Q: Which surface of the target does the binder cover?

A: The target is Replication factor A protein 3 from Agaricomycetes, possibly just one domain of it. The binder, a nanobody, covers a largely nonpolar helix face and neighbouring strands and loops. All structures and outcomes here are computed, and none rests on a binding measurement.

Q: The target sequence is MSDNLSTRVNSHRLPNFIGRVVRLVGKTLKIEGKIATLEASDQGQVKVVLPEGQSLKGTFNEILGRVIDDTTIELMVGIDLGSNLDMQLVDDMVELTFKRRFKNMFS

The starting nanobody is QVQLVESGGGLVQAGGSLRLSCAASGSISSAYVMGWYRQAPGKQRELVAAIFRDGYIVYADSVKGRFTLSRDNAKNTVYLQMNSLKPEDTAVYYCNVIRSRQYWGQGTQVTVSS

Predicted complex (target, then binder):
């Protein structure tokens, strides 16, 4: 696994990472006040708490942040990934990481 | 605009090796992810290996331990070293880059004879 203190996740894996810093790619669906709603690579919805003065600039963003509950991440850094991204390919990559972890757990 | 050109495919006997290259016409140093997919006749395209901007690499279970992905940012090139090739590895291999959008190469045929 990468040494950057963060694991790449999708929405259904968030409950396993409460309290930890993760990376999640999502499509911004709406921003209401300090809460952005994103659709993750596995099509689940994730809420992102935006610190004062921060916003998400792209349609697709990578969210680096702390997981604060089953469906919510507190933003630390947003990375603009543009307006055209194949989310199935992103999800394939995320899930490959977890297949390695599951394999190690059972061996 | 990024154009991707794959090379290094061909016919090889089982147990042999090939090295695929994917040369990009533009900078890849800021690419979010780069990698290789493959598609055999009658099958869906599948991820073979990918490298993220932070250097993290993932491999499909079917190629782990046999294939090695690397990149050379100075040459804007990604490499897939394929060792211990099996007939099941026969496919068209496609280079893929995600930056501000997704780019695909035209594919290079790999054929592994038994």
């Amino acid at each position: 696994m990468s040494d950057n203190l963060s694991t790449r996740v999708n929405s259904h894996r968030l409950p396993n990472f409460i309290g930890r810093v993760v990376r999640l790619v999502g499509k911004t669906l709406k921003i209401e006040g300090k809460i952005a709603t994103l659709e993750a690579s596995d099509q689940g919805q994730v809420k992102v708490v935006l610190p004062e003065g921060q916003s998400l600039k792209g349609t697709f963003n990578e969210i680096l942040g702390r997981v604060i509950d089953d469906t919510t991440i507190e933003l630390m850094v947003g990375i603009d990934l543009g307006s055209n991204l194949d989310m199935q390919l992103v999800d394939d990559m995320v899930e490959l990481t977890f297949k390695r972890r599951f394999k190690n757990m059972f061996s | 605009q990024v154009q991707l050109v794959e090379s290094g495919g061909g016919l090889v006997q089982a147990g042999g090796s090939l090295r695929l290259s994917c040369a990009a016409s533009g900078s890849i140093s800021s690419a979010y992810v780069m990698g290789w997919y493959r598609q055999a006749p009658g099958k869906q395209r599948e991820l073979v290996a990918a490298i993220f901007r932070d250097g993290y690499i993932v491999y499909a279970d079917s190629v782990k331990g046999r294939f090695t992905l690397s990149r050379d940012n100075a040459k804007n090139t990604v490499y897939l070293q394929m060792n211990s090739l099996k007939p099941e590895d026969t496919a068209v291999y496609y280079c893929n880059v995600i930056r501000s959008r997704q780019y695909w190469g035209q594919g290079t045929q790999v054929t592994v004879s038994s």

How do they meet?

A: The nanobody's framework, CDR1 and CDR2 lie along target helix residues L89, M93, L96 and T97. CDR1 also reaches the strands, CDR2 the loop carrying target R8, and CDR3 the loop at target L85 and D86. Numbering is sequential along each chain, with no antibody scheme. Each trial makes substitutions in the nanobody and is compared with the parent, the best design so far.

Q: What does I57T+Q102E do?

A: It gives a predicted loss. Binder I57, in CDR2, has no steady contact, while Q102, in CDR3, hydrogen-bonds to the backbone of target D86 and touches L89. The variant has no reliable pose. Glutamate may be unwelcome beside an aspartate, but neither substitution is isolated.

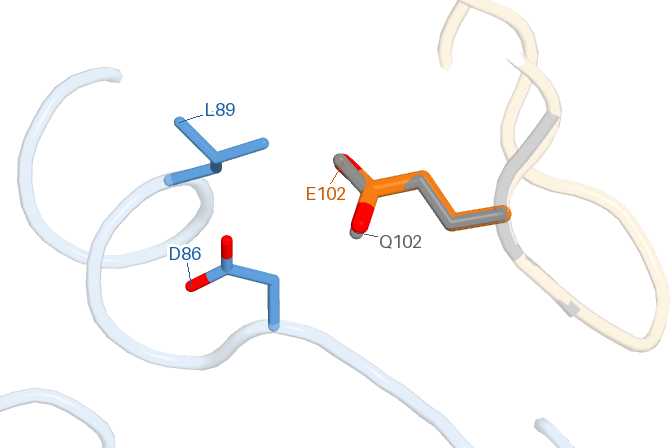
Q102E overlaid on the parent's pose near target D86 and L89, with the old side chain gray, the new one orange and target residues blue. These views use one predicted model apiece and draw its polar contacts as dashes; only those that persist from model to model count as bonds in the text.

Q: And F52L+S100R?

A: The pair is predicted to be deleterious. Binder F52, in CDR2, rests against target R8 and M93, and S100, in CDR3, only grazes the target from L81 to N84. The variant's placement is uncertain, and either change could be responsible.

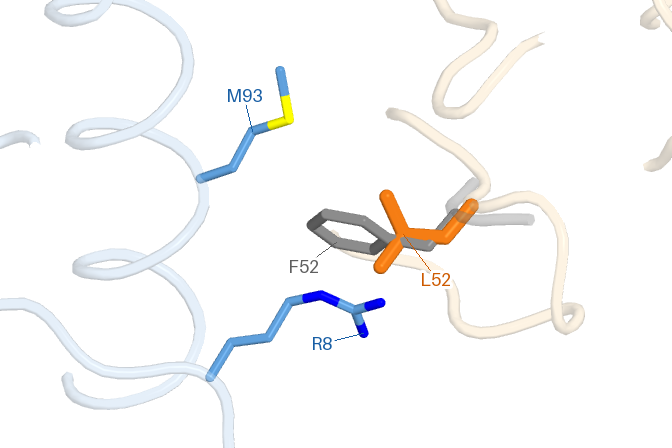
F52L overlaid on the parent's pose, with target R8 and M93.

Q: How does Y32L fare in CDR1?

A: A loss is predicted. The tyrosine lies against target V25, E62 and L81 and hydrogen-bonds to E62. Leucine stays hydrophobic but has neither ring nor hydroxyl, and no dependable pose emerges.

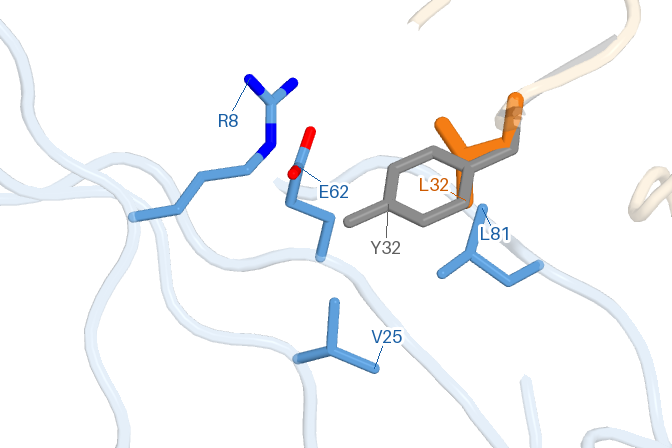
Y32L overlaid on the parent's pose, with target V25, E62 and L81.

Q: What about Y32G?

A: That is also a predicted loss, with the binding mode unresolved. Glycine removes the whole side chain that covers this strand patch, and may loosen CDR1 as well.

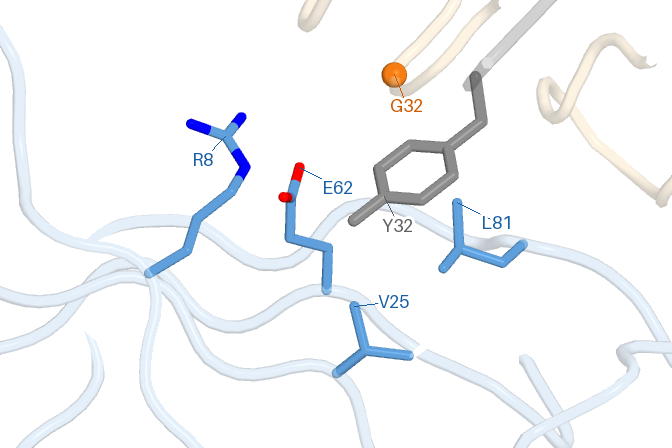
Y32G with target V25, E62 and L81.

Q: What comes of F52Q?

A: It is predicted to be deleterious, and the nanobody cannot be placed with confidence. A flexible, polar amide is probably a poor replacement for a flat ring against target M93 and the long side chain of R8.

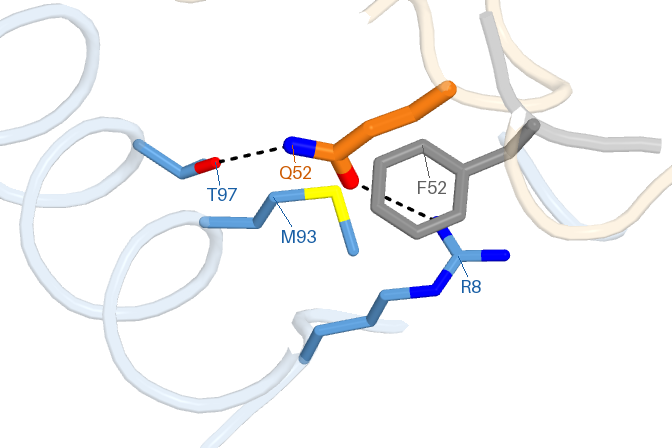
F52Q with target R8, M93 and T97.

Q: And Y56F, in CDR2?

A: The prediction is a loss. Binder Y56 leans on target T97, and removing just its hydroxyl leaves the pose in doubt. The parent shows no hydrogen bond from that group, so the contacts do not explain the result.

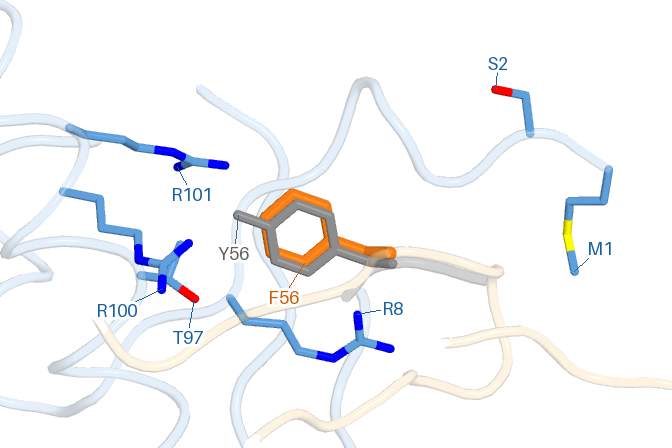
Y56F with target R8, T97 and R100.

Q: What happens with V33T+F52T?

A: Together they bring a predicted loss. Binder V33, in CDR1, and F52 both touch target M93, and the variant finds no convincing pose. Threonines make the methionine's surroundings more polar, a plausible cost, though their separate effects are unknown.

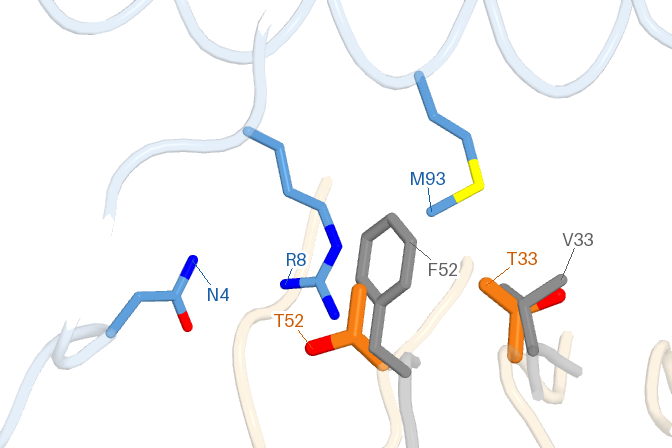
V33T+F52T with target N4, R8 and M93.

Q: How about D54E+I57V, both in CDR2?

A: This trial is predicted to be deleterious. Binder D54 forms a salt bridge with target R8, while I57 has no lasting partner. Glutamate keeps the charge but carries it farther out, which might spoil the geometry. With no trustworthy pose and two changes, that remains a guess.

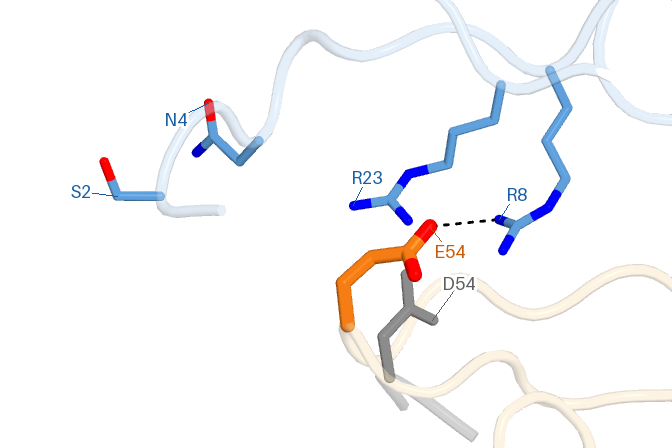
D54E with target N4, R8 and R23.

Q: What does F52D+S100F give?

A: It gives a predicted loss and an unsettled pose. The ring against target R8 and M93 becomes a small acid, and the serine skimming the target near G82 becomes bulky. Either could disturb the fit.

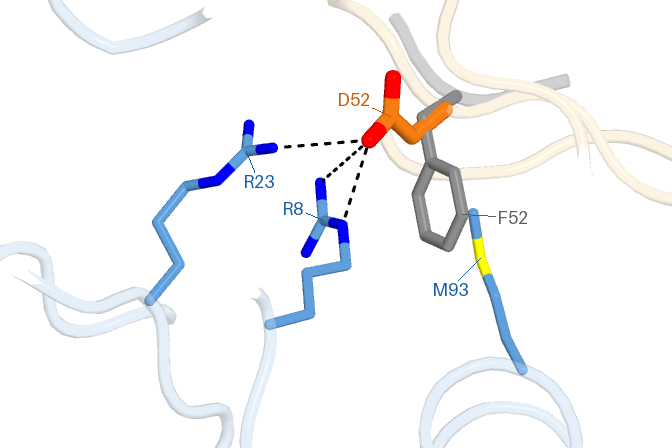
F52D with target R8, R23 and M93.

Q: And Y32V?

A: Valine is predicted to be deleterious, again without a reliable pose. It is probably too short to span target V25, E62 and L81. Like leucine and glycine, it suggests that this position needs tyrosine's size or chemistry.

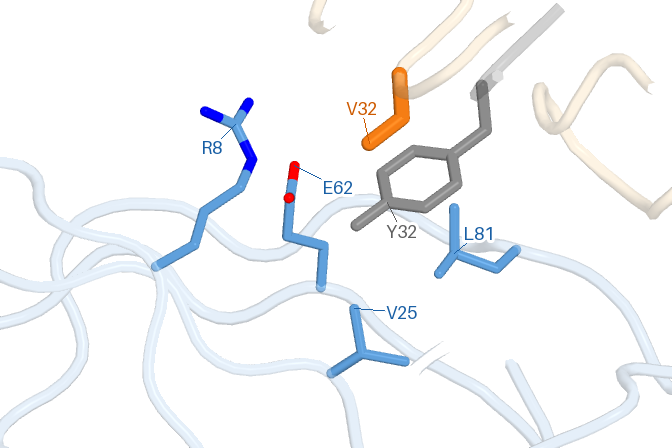
Y32V with target V25, E62 and L81.

Q: What is the effect of V33F?

A: A predicted loss follows. Valine already touches target M93, so a much larger ring may crowd the helix, although the variant's pose is too uncertain to confirm this.

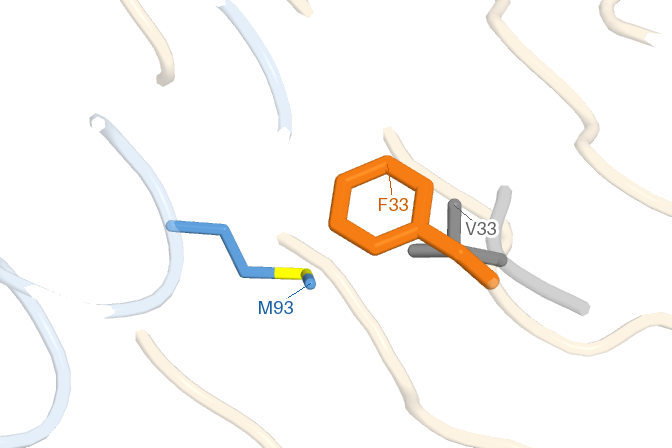
V33F with target M93.

Q: How does S100D+R101G fare in CDR3?

A: It brings a large predicted gain and becomes the parent. Binder S100 only brushes target L81 to N84, and D100 is similarly peripheral, near D80, L81 and G82. Binder R101 merely grazes target N84, whereas G101 forms a backbone-to-backbone hydrogen bond with target L81. Glycine's flexibility may let the loop approach the strand, but the trial cannot divide the credit.

Elsewhere, binder F52 reaches target T97, and binder R53 forms a salt bridge with target E62 while nearing the like-charged R23. Binder Y32 gives up its hydrogen bond to E62 and its contact with L81, so those are evidently dispensable here.

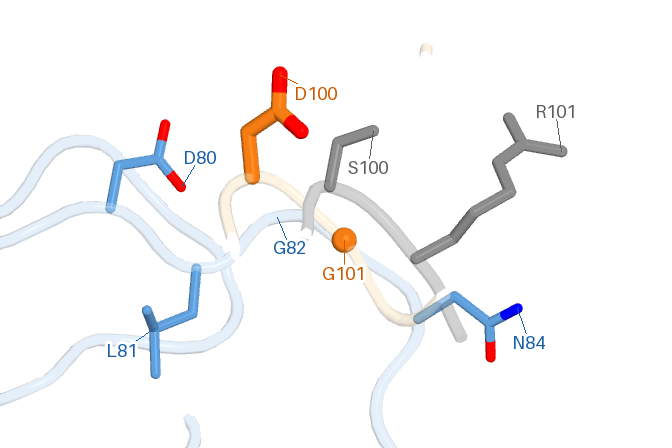
S100D+R101G with target D80, L81, G82 and N84.

Q: What does F52Y do to this parent?

A: It causes a large predicted loss. Phenylalanine sits against target R8 and T97, whereas tyrosine meets R8 and M93. Binder Y32 recovers its earlier contacts and L47 replaces V58 against target L96, but binder R53 loses its salt bridge to E62. The added hydroxyl seems to shift how the nanobody sits.

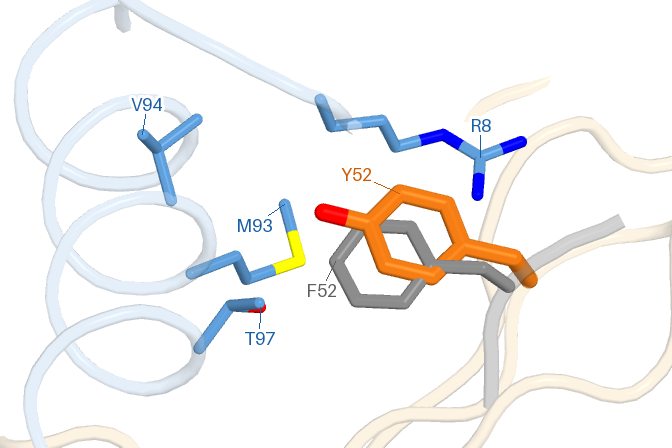
F52Y with target R8, M93, V94 and T97.

Q: And F52Q on the same parent?

A: It is predicted to be strongly deleterious. Glutamine hydrogen-bonds to target R8 and T97 and touches M93. Binder D54 gains a salt bridge with target R101, though binder R53 nears the positive target R8. The new polar bonds apparently cannot make up for the ring.

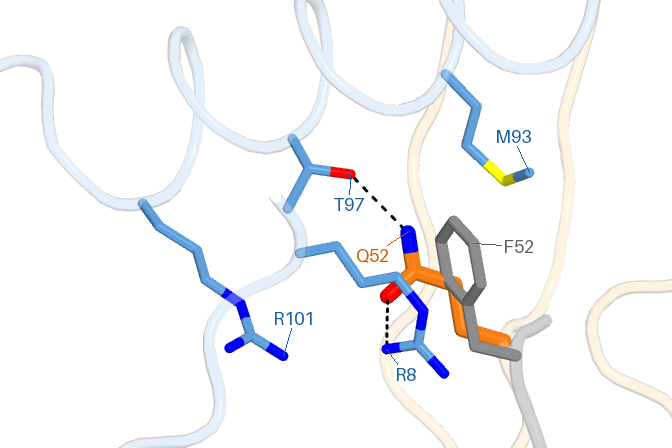
F52Q with target R8, M93, T97 and R101.

Q: What about Y56R?

A: The predicted loss is large. In this parent, tyrosine contacts target D3 and T97. Arginine instead hydrogen-bonds to the backbone of target S6 and lands near R8 and R23, where repulsion is likely. Binder Y32 regains its old contacts, but the F52 contact with target T97, the I98 contact with target L81 and the R53 salt bridge all disappear.

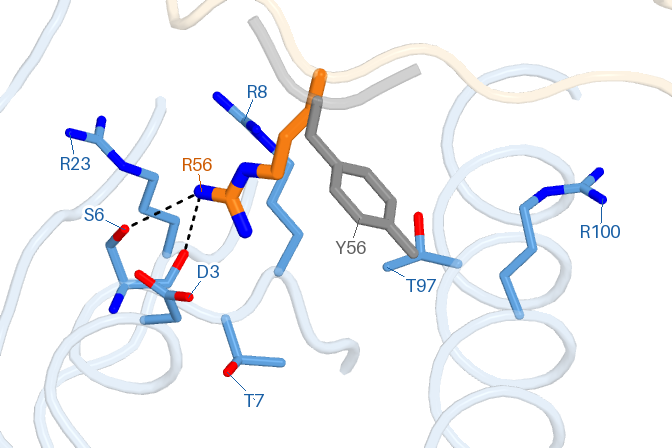
Y56R with target D3, S6, R8, R23 and T97.

Q: How does F52D behave by itself?

A: It too yields a large predicted loss. Aspartate makes a salt bridge with target R8 but no longer reaches T97, and binder R53 comes close to R8. Binder L47 and A50 gain contact with target L96 and M93, respectively. Even a complementary charge seems worth less here than a nonpolar ring.

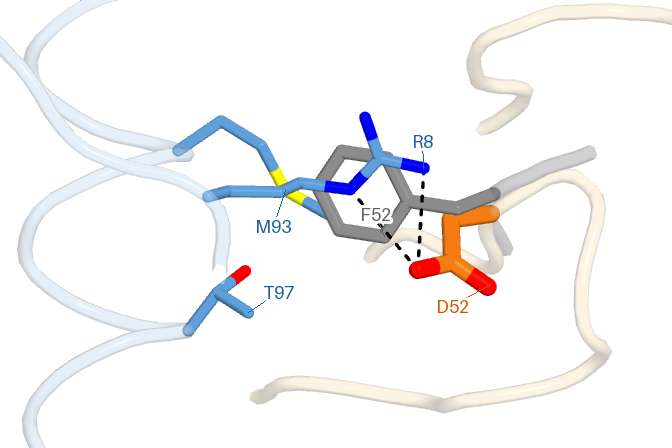
F52D with target R8, M93 and T97.

Q: What comes of M34S, in CDR1?

A: It is predicted to be beneficial and is carried forward. Neither methionine nor serine makes steady contact with the target, so the interface offers no explanation. This position usually faces the nanobody's core, and an indirect effect on CDR1 shape is possible.

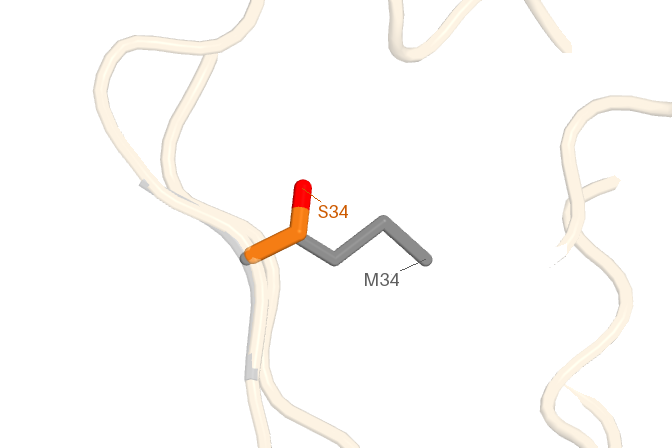
M34S, with no target residue close enough to be drawn.

Q: And Q102R?

A: A large loss is predicted. Binder Q102 lies against target L85 and hydrogen-bonds to the backbone of D86. Arginine might seem suited to a nearby aspartate, yet no credible pose results. Glutamine's length and neutral amide probably fit this backbone contact better.

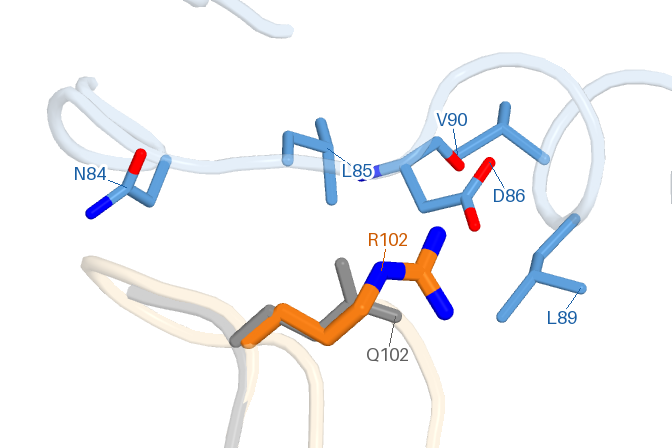
Q102R overlaid on the parent's pose, with target L85, D86 and L89.

Q: What does V33A do?

A: It gives a predicted gain and is kept. Alanine touches target M93, as valine does. Binder Y32 now reaches target V90, and framework Y37 gains contact with M93 and a hydrogen bond to the backbone of target L89. A smaller side chain may let the helix settle closer, consistent with the predicted loss for phenylalanine.

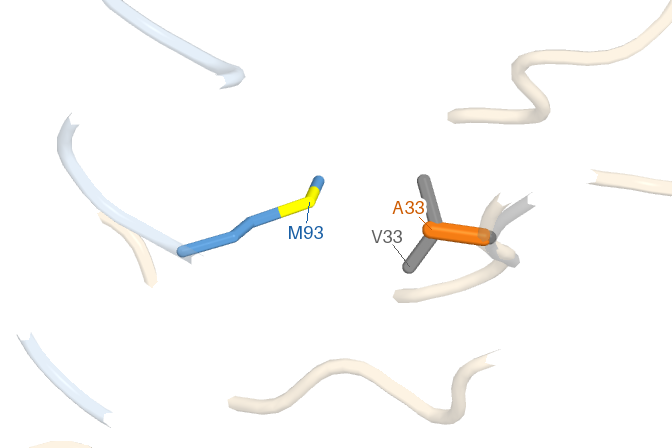
V33A with target M93.

Q: Which design is best overall?

A: The one carrying V33A+M34S+S100D+R101G. It has a confidently modelled interface and a large predicted gain over the start, though whether it really binds is unknown.

Its sequence is QVQLVESGGGLVQAGGSLRLSCAASGSISSAYASGWYRQAPGKQRELVAAIFRDGYIVYADSVKGRFTLSRDNAKNTVYLQMNSLKPEDTAVYYCNVIRDGQYWGQGTQVTVSS

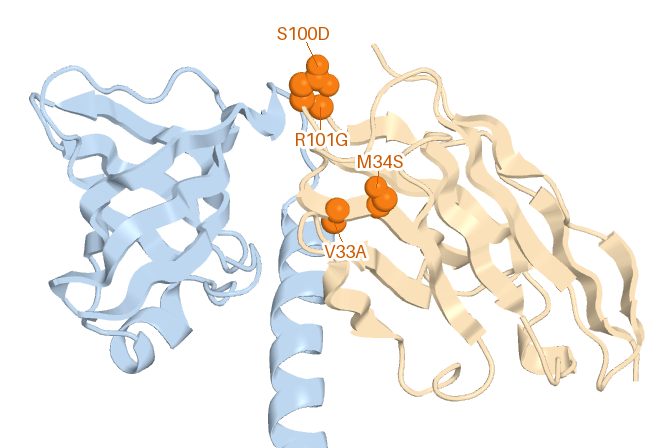
The whole final complex, with the target pale blue, the binder pale orange and side chains that differ from the start as orange spheres.

Q: What does this target want from a binder?

A: The predictions favor close, mostly nonpolar cover of the target helix from L89 to T97. Binder Y37, L47, A50, V58 and W104 supply much of it, though none is varied here. Among the residues tried, the favored ones are a small alanine at binder 33, phenylalanine at 52 against target R8, M93 and T97, and tyrosine at 32 and 56.

Along the edge, they favor the D100 and G101 pair, with a backbone bond to target L81, and glutamine at 102 for the backbone of target D86. Serine at 34 is preferred for unclear reasons. The best model also has salt bridges from binder R45, R53 and D54 to target D86, E62 and R8, respectively, whose individual worth is untested.

The predictions argue against bulk at binder 33, smaller nonaromatic residues at 32, polar groups at 52, and arginine at 56 or 102. On this surface, a new hydrogen bond or salt bridge is not expected to repay the loss of a well-seated aromatic ring.